The target is ribosome-binding factor A from Pseudomonadota.

Target sequence: MMAQSLEDVISGIVKARFADAEIEDITYESDFDSDGDPILRITVVFASELAAVDPHKLAGLVRHVRPSLNERREARFPIFRFVSKRDNDRMRHEAA

Starting nanobody, numbered sequentially along the chain: DVQLQESGGGSVQAGGSLTLSCTASGLTGGNYLMGWYRQAPGKERELIATITLSGYSHYKDSVQGRFIITRDNTGDNTKSTVTLQMNRLKPEDTAVYYCNTLDLENLPFTWGQGTRVTVSS

All structures and binding outcomes here come from computation, not from measurement.

What does the first trial, H58N in the binder's CDR2, do? Predicted binding is weaker. Neither the starting design nor the variant has a reliably modelled pose, so contacts cannot explain the difference. The starting design remains the running best.

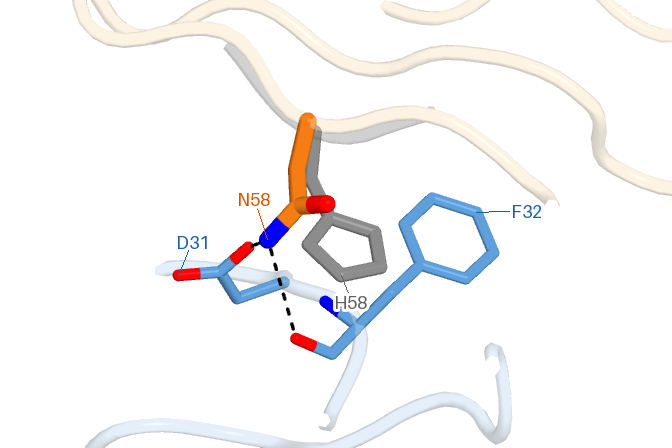
H58N near target Asp31 and Phe32, with the old binder laid onto the new pose; the old side chain is gray, the new one orange and target residues blue. Here and below, any dashes link polar atoms that lie close in one sampled model; a bond that most other predictions lack is treated as absent in the text.

What comes of T52S, also in CDR2? Predicted affinity rises, and this variant becomes the running best. A credible pose appears, with Ser52 lightly touching target Glu49 and Ala51. Serine keeps threonine's hydroxyl but lacks its methyl group, which may let the loop settle closer to the target.

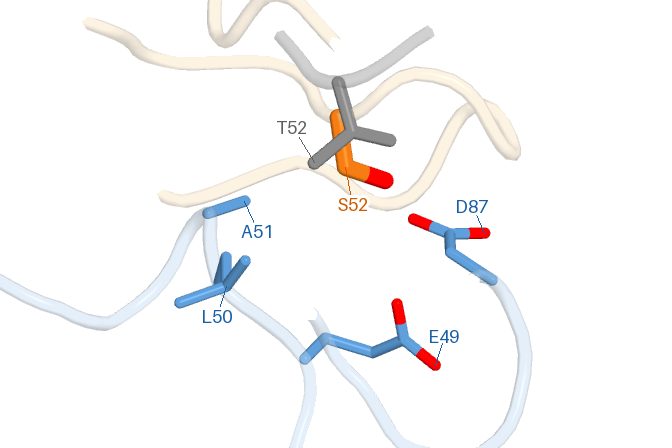
T52S with target Glu49, Leu50, Ala51 and Asp87.

How does H58N fare with Ser52 in place? The variant is predicted to bind more weakly. In the running best, His58 rests against target Ala51 and Ala52, whereas with asparagine the pose becomes uncertain. The flat histidine ring probably covers these small helical residues better than a short amide can.

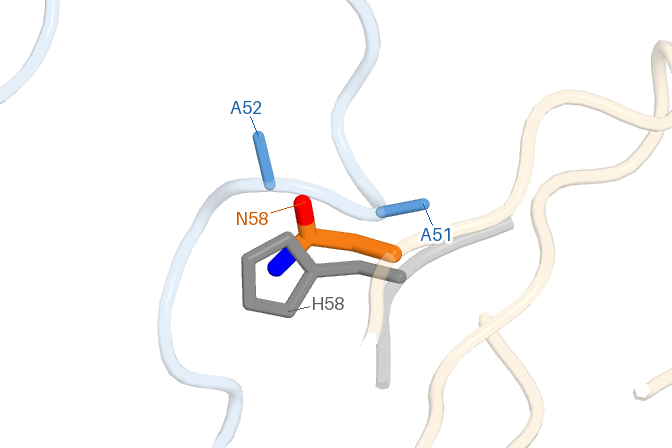
H58N with target Ala51 and Ala52.

What happens with F109Q in CDR3? This substitution is expected to reduce affinity. Phe109 lies against Pro55, His56 and Ala59 on a target helix, and the glutamine variant has no dependable pose. A flexible, polar side chain seems a poor replacement for a broad nonpolar ring here.

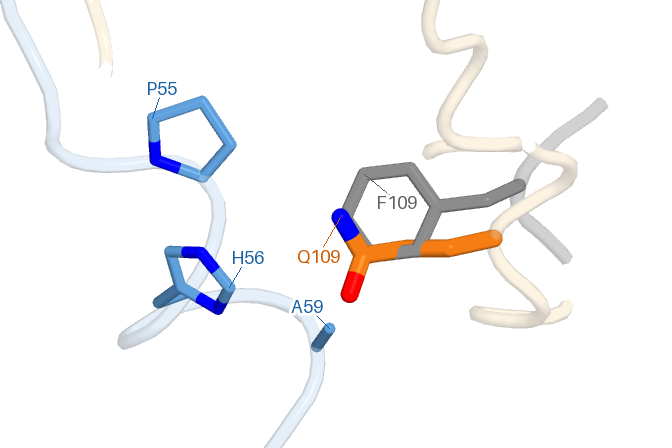
F109Q with target Pro55, His56 and Ala59.

What is the effect of I51W in CDR2? Predicted affinity falls sharply. Ile51 only grazes target Ala51, yet tryptophan leaves the binder without a convincing pose. Position 51 usually points into a nanobody's own core, so the large ring may distort the loop that faces the target.

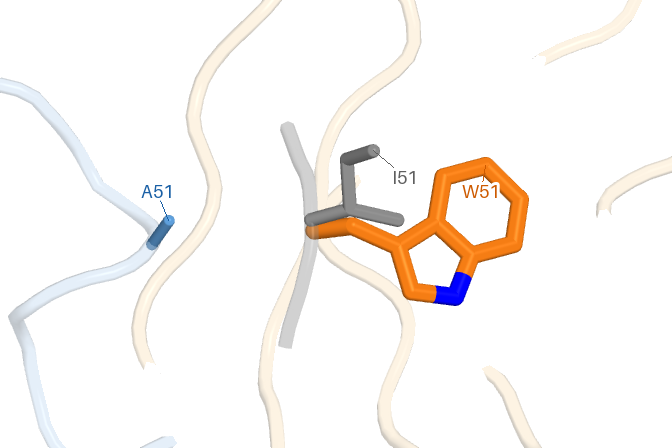
I51W with target Ala51, the variant laid onto the earlier design's pose.

And I51V, at the same position? Predicted binding is essentially unchanged, so the running best keeps Ile51. Valine brushes target Ala51 just as isoleucine does. Together, the two trials suggest that this position accepts a compact, branched side chain but has little room for bulk.

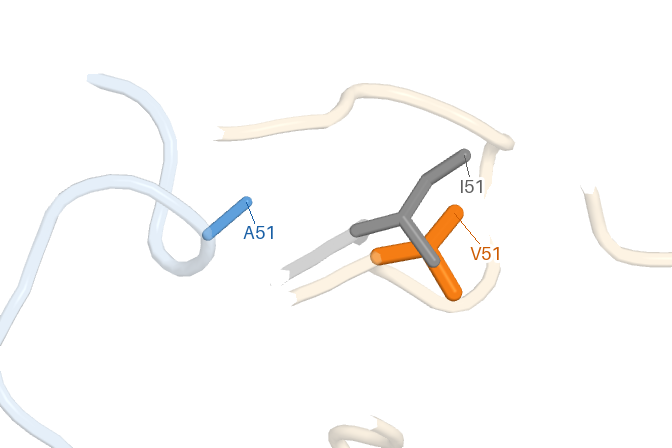
I51V with target Ala51.

Where does P108K in CDR3 lead? Predicted binding is much stronger, and Lys108 joins Ser52 in the running best. Neither proline nor lysine at this position touches the target consistently, but the neighboring binder residue, Leu107, gains a contact with target Ala59. The benefit may be indirect: proline restricts the backbone, and replacing it could let the loop bring Leu107 against the helix.

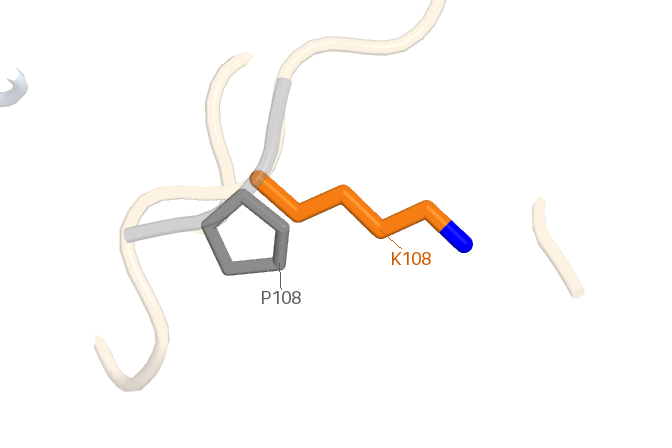
P108K, with no target residue close enough to be drawn.

How does the design respond to L33F in CDR1? It is predicted to bind far more weakly. Phenylalanine touches the same target residues as leucine, namely Leu50, Ala51 and Pro55, but binder Thr50 no longer packs against target Ala51. The larger ring may crowd its neighbors, although this small change in contacts hardly accounts for so large a drop.

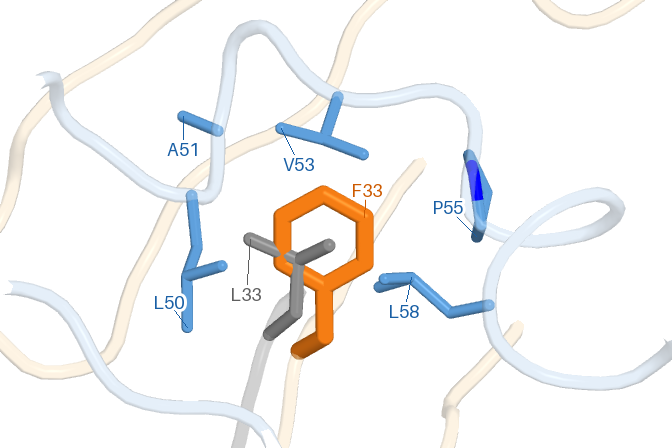
L33F with target Leu50, Ala51, Val53, Pro55 and Leu58.

What does F109P do in CDR3? Predicted affinity falls. Of phenylalanine's three target partners, proline keeps Ala59 and gives up Pro55 and His56.

The interface also shifts elsewhere. Binder Tyr37 trades its hydrogen bond to target His56 for bonds to that residue's backbone and to Asp54, which binder Leu47 now touches too. Binder Ser54 loses a hydrogen bond to target Asp87, and binder Glu105 loses its salt bridge to target Arg81. The phenyl ring appears to help hold the whole binder in position.

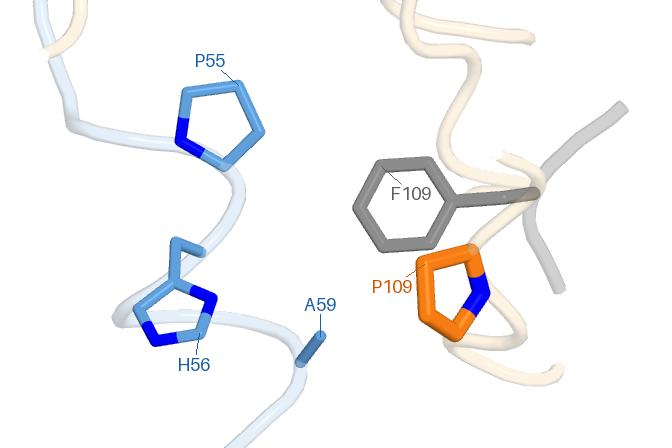
F109P with target Pro55, His56 and Ala59.

What follows from L104F in CDR3? A large loss of affinity is predicted. Leu104 sits against target Leu50 and forms a backbone-to-backbone hydrogen bond with Phe82, on a target strand. With phenylalanine, no trustworthy pose emerges. Backbone pairing requires a close approach, which the bulkier ring may obstruct.

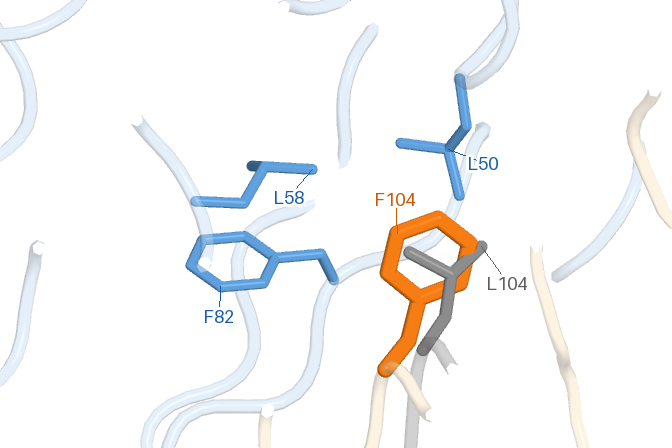
L104F with target Leu50, Leu58 and Phe82.

How does T50I in CDR2 turn out? Predicted binding is weaker. Binder Thr50 both touches target Ala51 and hydrogen-bonds to its backbone. Isoleucine keeps the touch and reaches target Pro55, but has no hydroxyl to make the bond. Binder Leu33 also loses contact with Ala51 and Pro55, so the added nonpolar bulk seems to displace a neighbor while sacrificing a useful polar link.

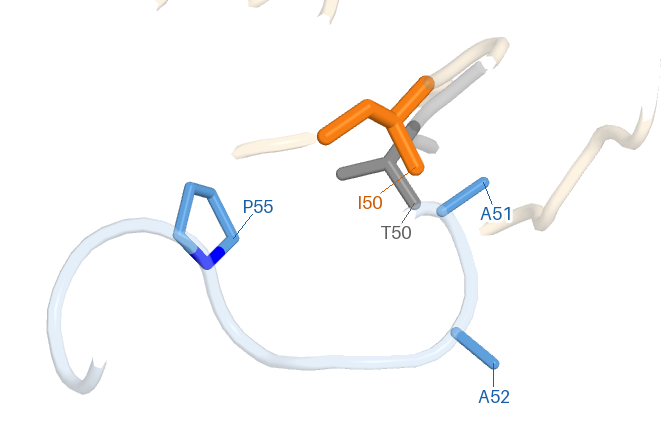
T50I with target Ala51, Ala52 and Pro55.

What about S52R in CDR2? Predicted affinity drops steeply. Ser52 lies beside target Glu49 and Ala51, and although arginine could in principle pair with the glutamate, the variant has no reliable pose. Serine also outperforms threonine here, which suggests that small size matters more than an opposite charge.

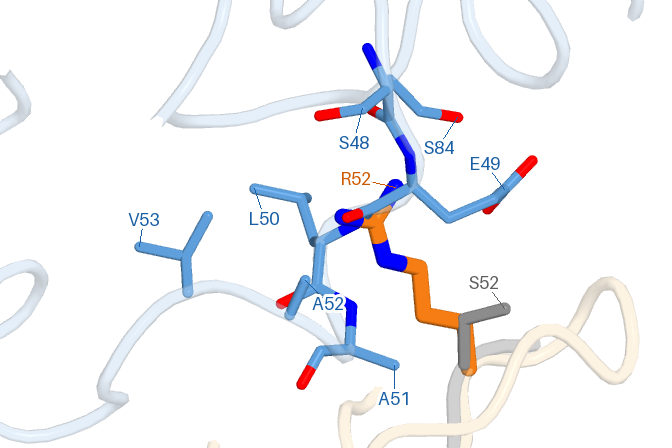
S52R with target Ser48 through Val53 and Ser84, the variant laid onto the earlier design's pose.

What does S57E in CDR2 bring? It is expected to reduce affinity. Serine and glutamate both make only glancing contact with target Ala51, so the contacts leave the result unexplained. A negative charge may be unwelcome in the vicinity of target Glu49, but that is conjecture.

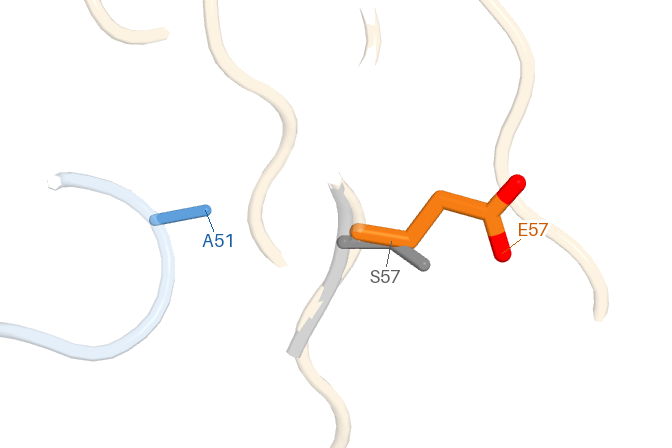
S57E with target Ala51.

How does F109Y in CDR3 compare with the running best? Predicted binding is much weaker. Tyrosine adds only a hydroxyl to the ring that covers target Pro55, His56 and Ala59, yet the pose is no longer well defined. There may be neither room nor a hydrogen-bond partner for that group. With glutamine and proline also faring worse, the site appears to favor a wholly nonpolar ring of phenylalanine's size.

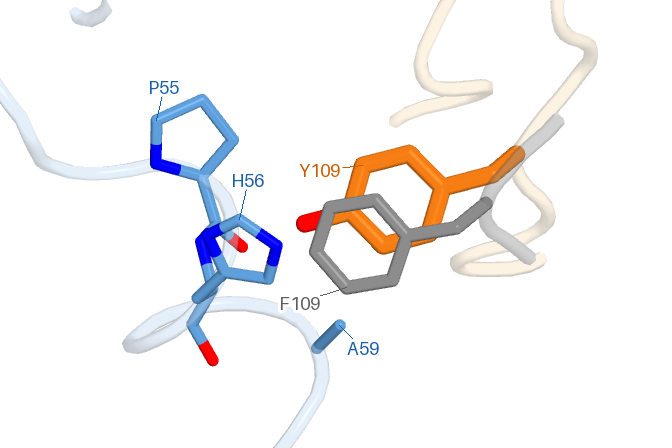
F109Y with target Pro55, His56 and Ala59.

What is the result of L53Y in CDR2? The variant is predicted to bind far more tightly and becomes the running best, carrying Ser52, Tyr53 and Lys108. Leucine only skims target Asp87, while tyrosine lies along a helix against Asp87, Arg90, Met91 and Glu94. Its ring can cover methionine and the nonpolar stems of charged side chains, and its hydroxyl suits polar surroundings.

Other parts of the binder engage as well. Asn31 gains a hydrogen bond to the backbone of target Phe82, Leu104 packs against that same residue, and the backbone of Ser54 bonds to target Asp87. Tyrosine plausibly steadies this whole side of the interface.

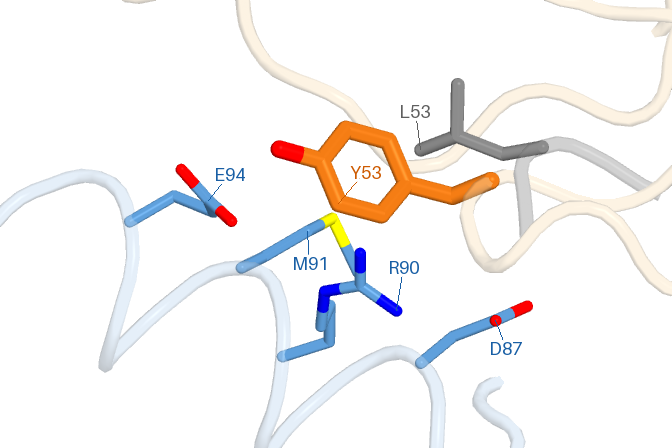
L53Y with target Asp87, Arg90, Met91 and Glu94.

What does G30Q in CDR1 change? Predicted affinity falls a long way. Glycine makes only faint contact with target Met91, whereas glutamine hydrogen-bonds to target Arg90, and binder Leu104 regains contact with target Leu50. However, binder Asn31 loses both its bond to the Phe82 backbone and its contact with Met91, and binder Tyr53 comes away from Asp87. Glycine's small size or backbone freedom may be what lets these residues fit together.

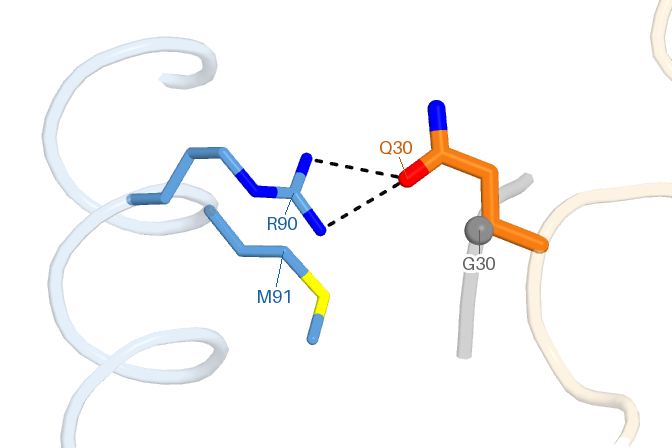
G30Q with target Arg90 and Met91.

How does E105Y in CDR3 play out? Predicted affinity stays about level, and the running best keeps Glu105. The salt bridge to target Arg81 gives way to tyrosine packing against the same arginine. Binder Ser52 and Leu104 gain contacts with target Glu49 and Leu50 respectively, while binder Asn31 loses its bond to the Phe82 backbone. The changes appear to balance, so neither that bond nor the salt bridge seems indispensable.

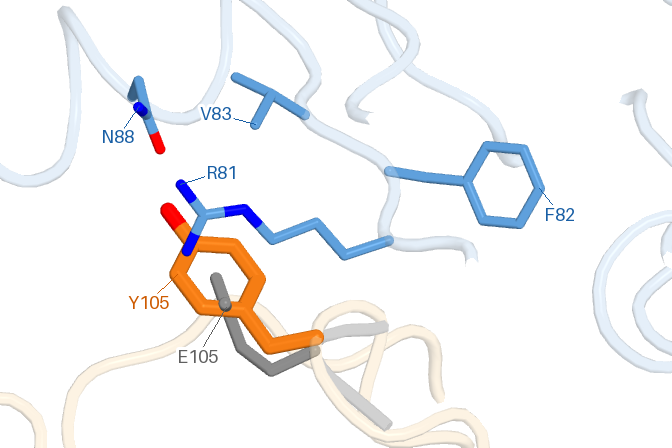
E105Y with target Arg81, Phe82, Val83 and Asn88.

What happens with L102Q in CDR3? This substitution is expected to reduce affinity greatly. Leu102 nestles against target Pro55 and Leu58, and the glutamine variant cannot be placed with confidence. Burying a polar amide against these nonpolar residues probably costs it the hydrogen bonds it would make with water.

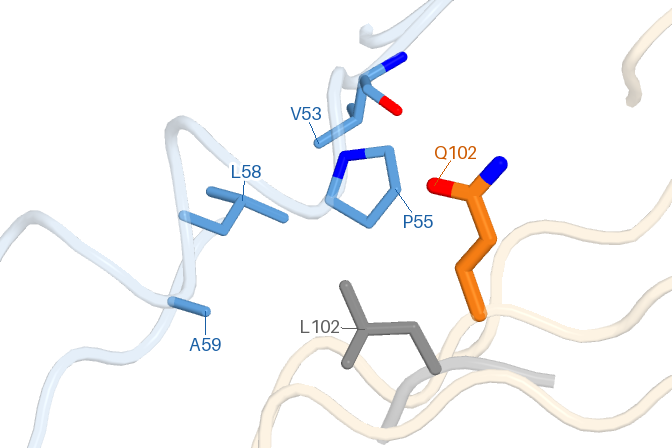
L102Q with target Val53, Pro55, Leu58 and Ala59.

The best design overall combines T52S, L53Y and P108K. It has a confidently modelled interface and is predicted to bind far more tightly than the starting nanobody.

Final sequence: DVQLQESGGGSVQAGGSLTLSCTASGLTGGNYLMGWYRQAPGKERELIATISYSGYSHYKDSVQGRFIITRDNTGDNTKSTVTLQMNRLKPEDTAVYYCNTLDLENLKFTWGQGTRVTVSS

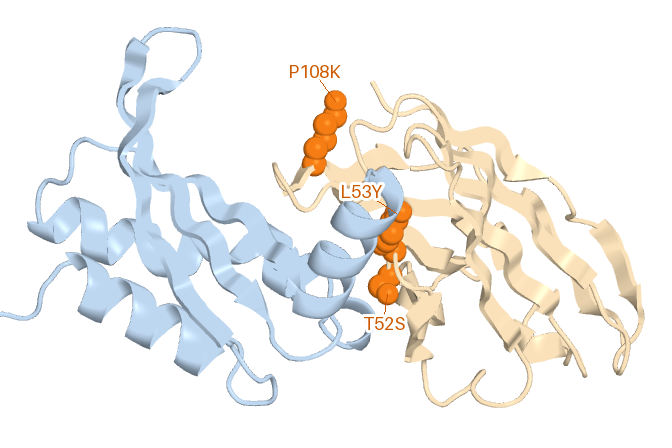
The whole final complex, with the target in pale blue, the binder in pale orange and the side chains that differ from the start as orange spheres.

What does this target want from a binder? The predictions favor closely fitted nonpolar side chains over target Leu50, Pro55, Leu58, Ala59, Phe80 and Phe82. The binder supplies these through leucines at 33, 102, 104 and 107 and phenylalanine at 109. From its framework, Leu47 touches target Pro55 and Tyr37 hydrogen-bonds to target His56. Along the target's strand, binder Leu104 pairs backbones with Phe82, and Arg81 accepts either glutamate or tyrosine at binder position 105.

Around target Glu49, Ala51 and Ala52, the predictions favor small hydroxyl-bearing residues, with binder Thr50 bonding to the Ala51 backbone and Ser52 to Glu49, alongside the ring of His58. The target helix from Asp87 to Glu94 is best served by tyrosine at binder position 53, supported by Ser54 and Asn31. Glycine is preferred to glutamine at binder position 30, and lysine to proline at 108, apparently for indirect reasons.

The predictions argue against extra bulk at binder positions 33, 51, 52 and 104, polar groups at 102 and 109, proline at 109, glutamate at 57, and loss of the hydroxyl at 50 or the ring at 58.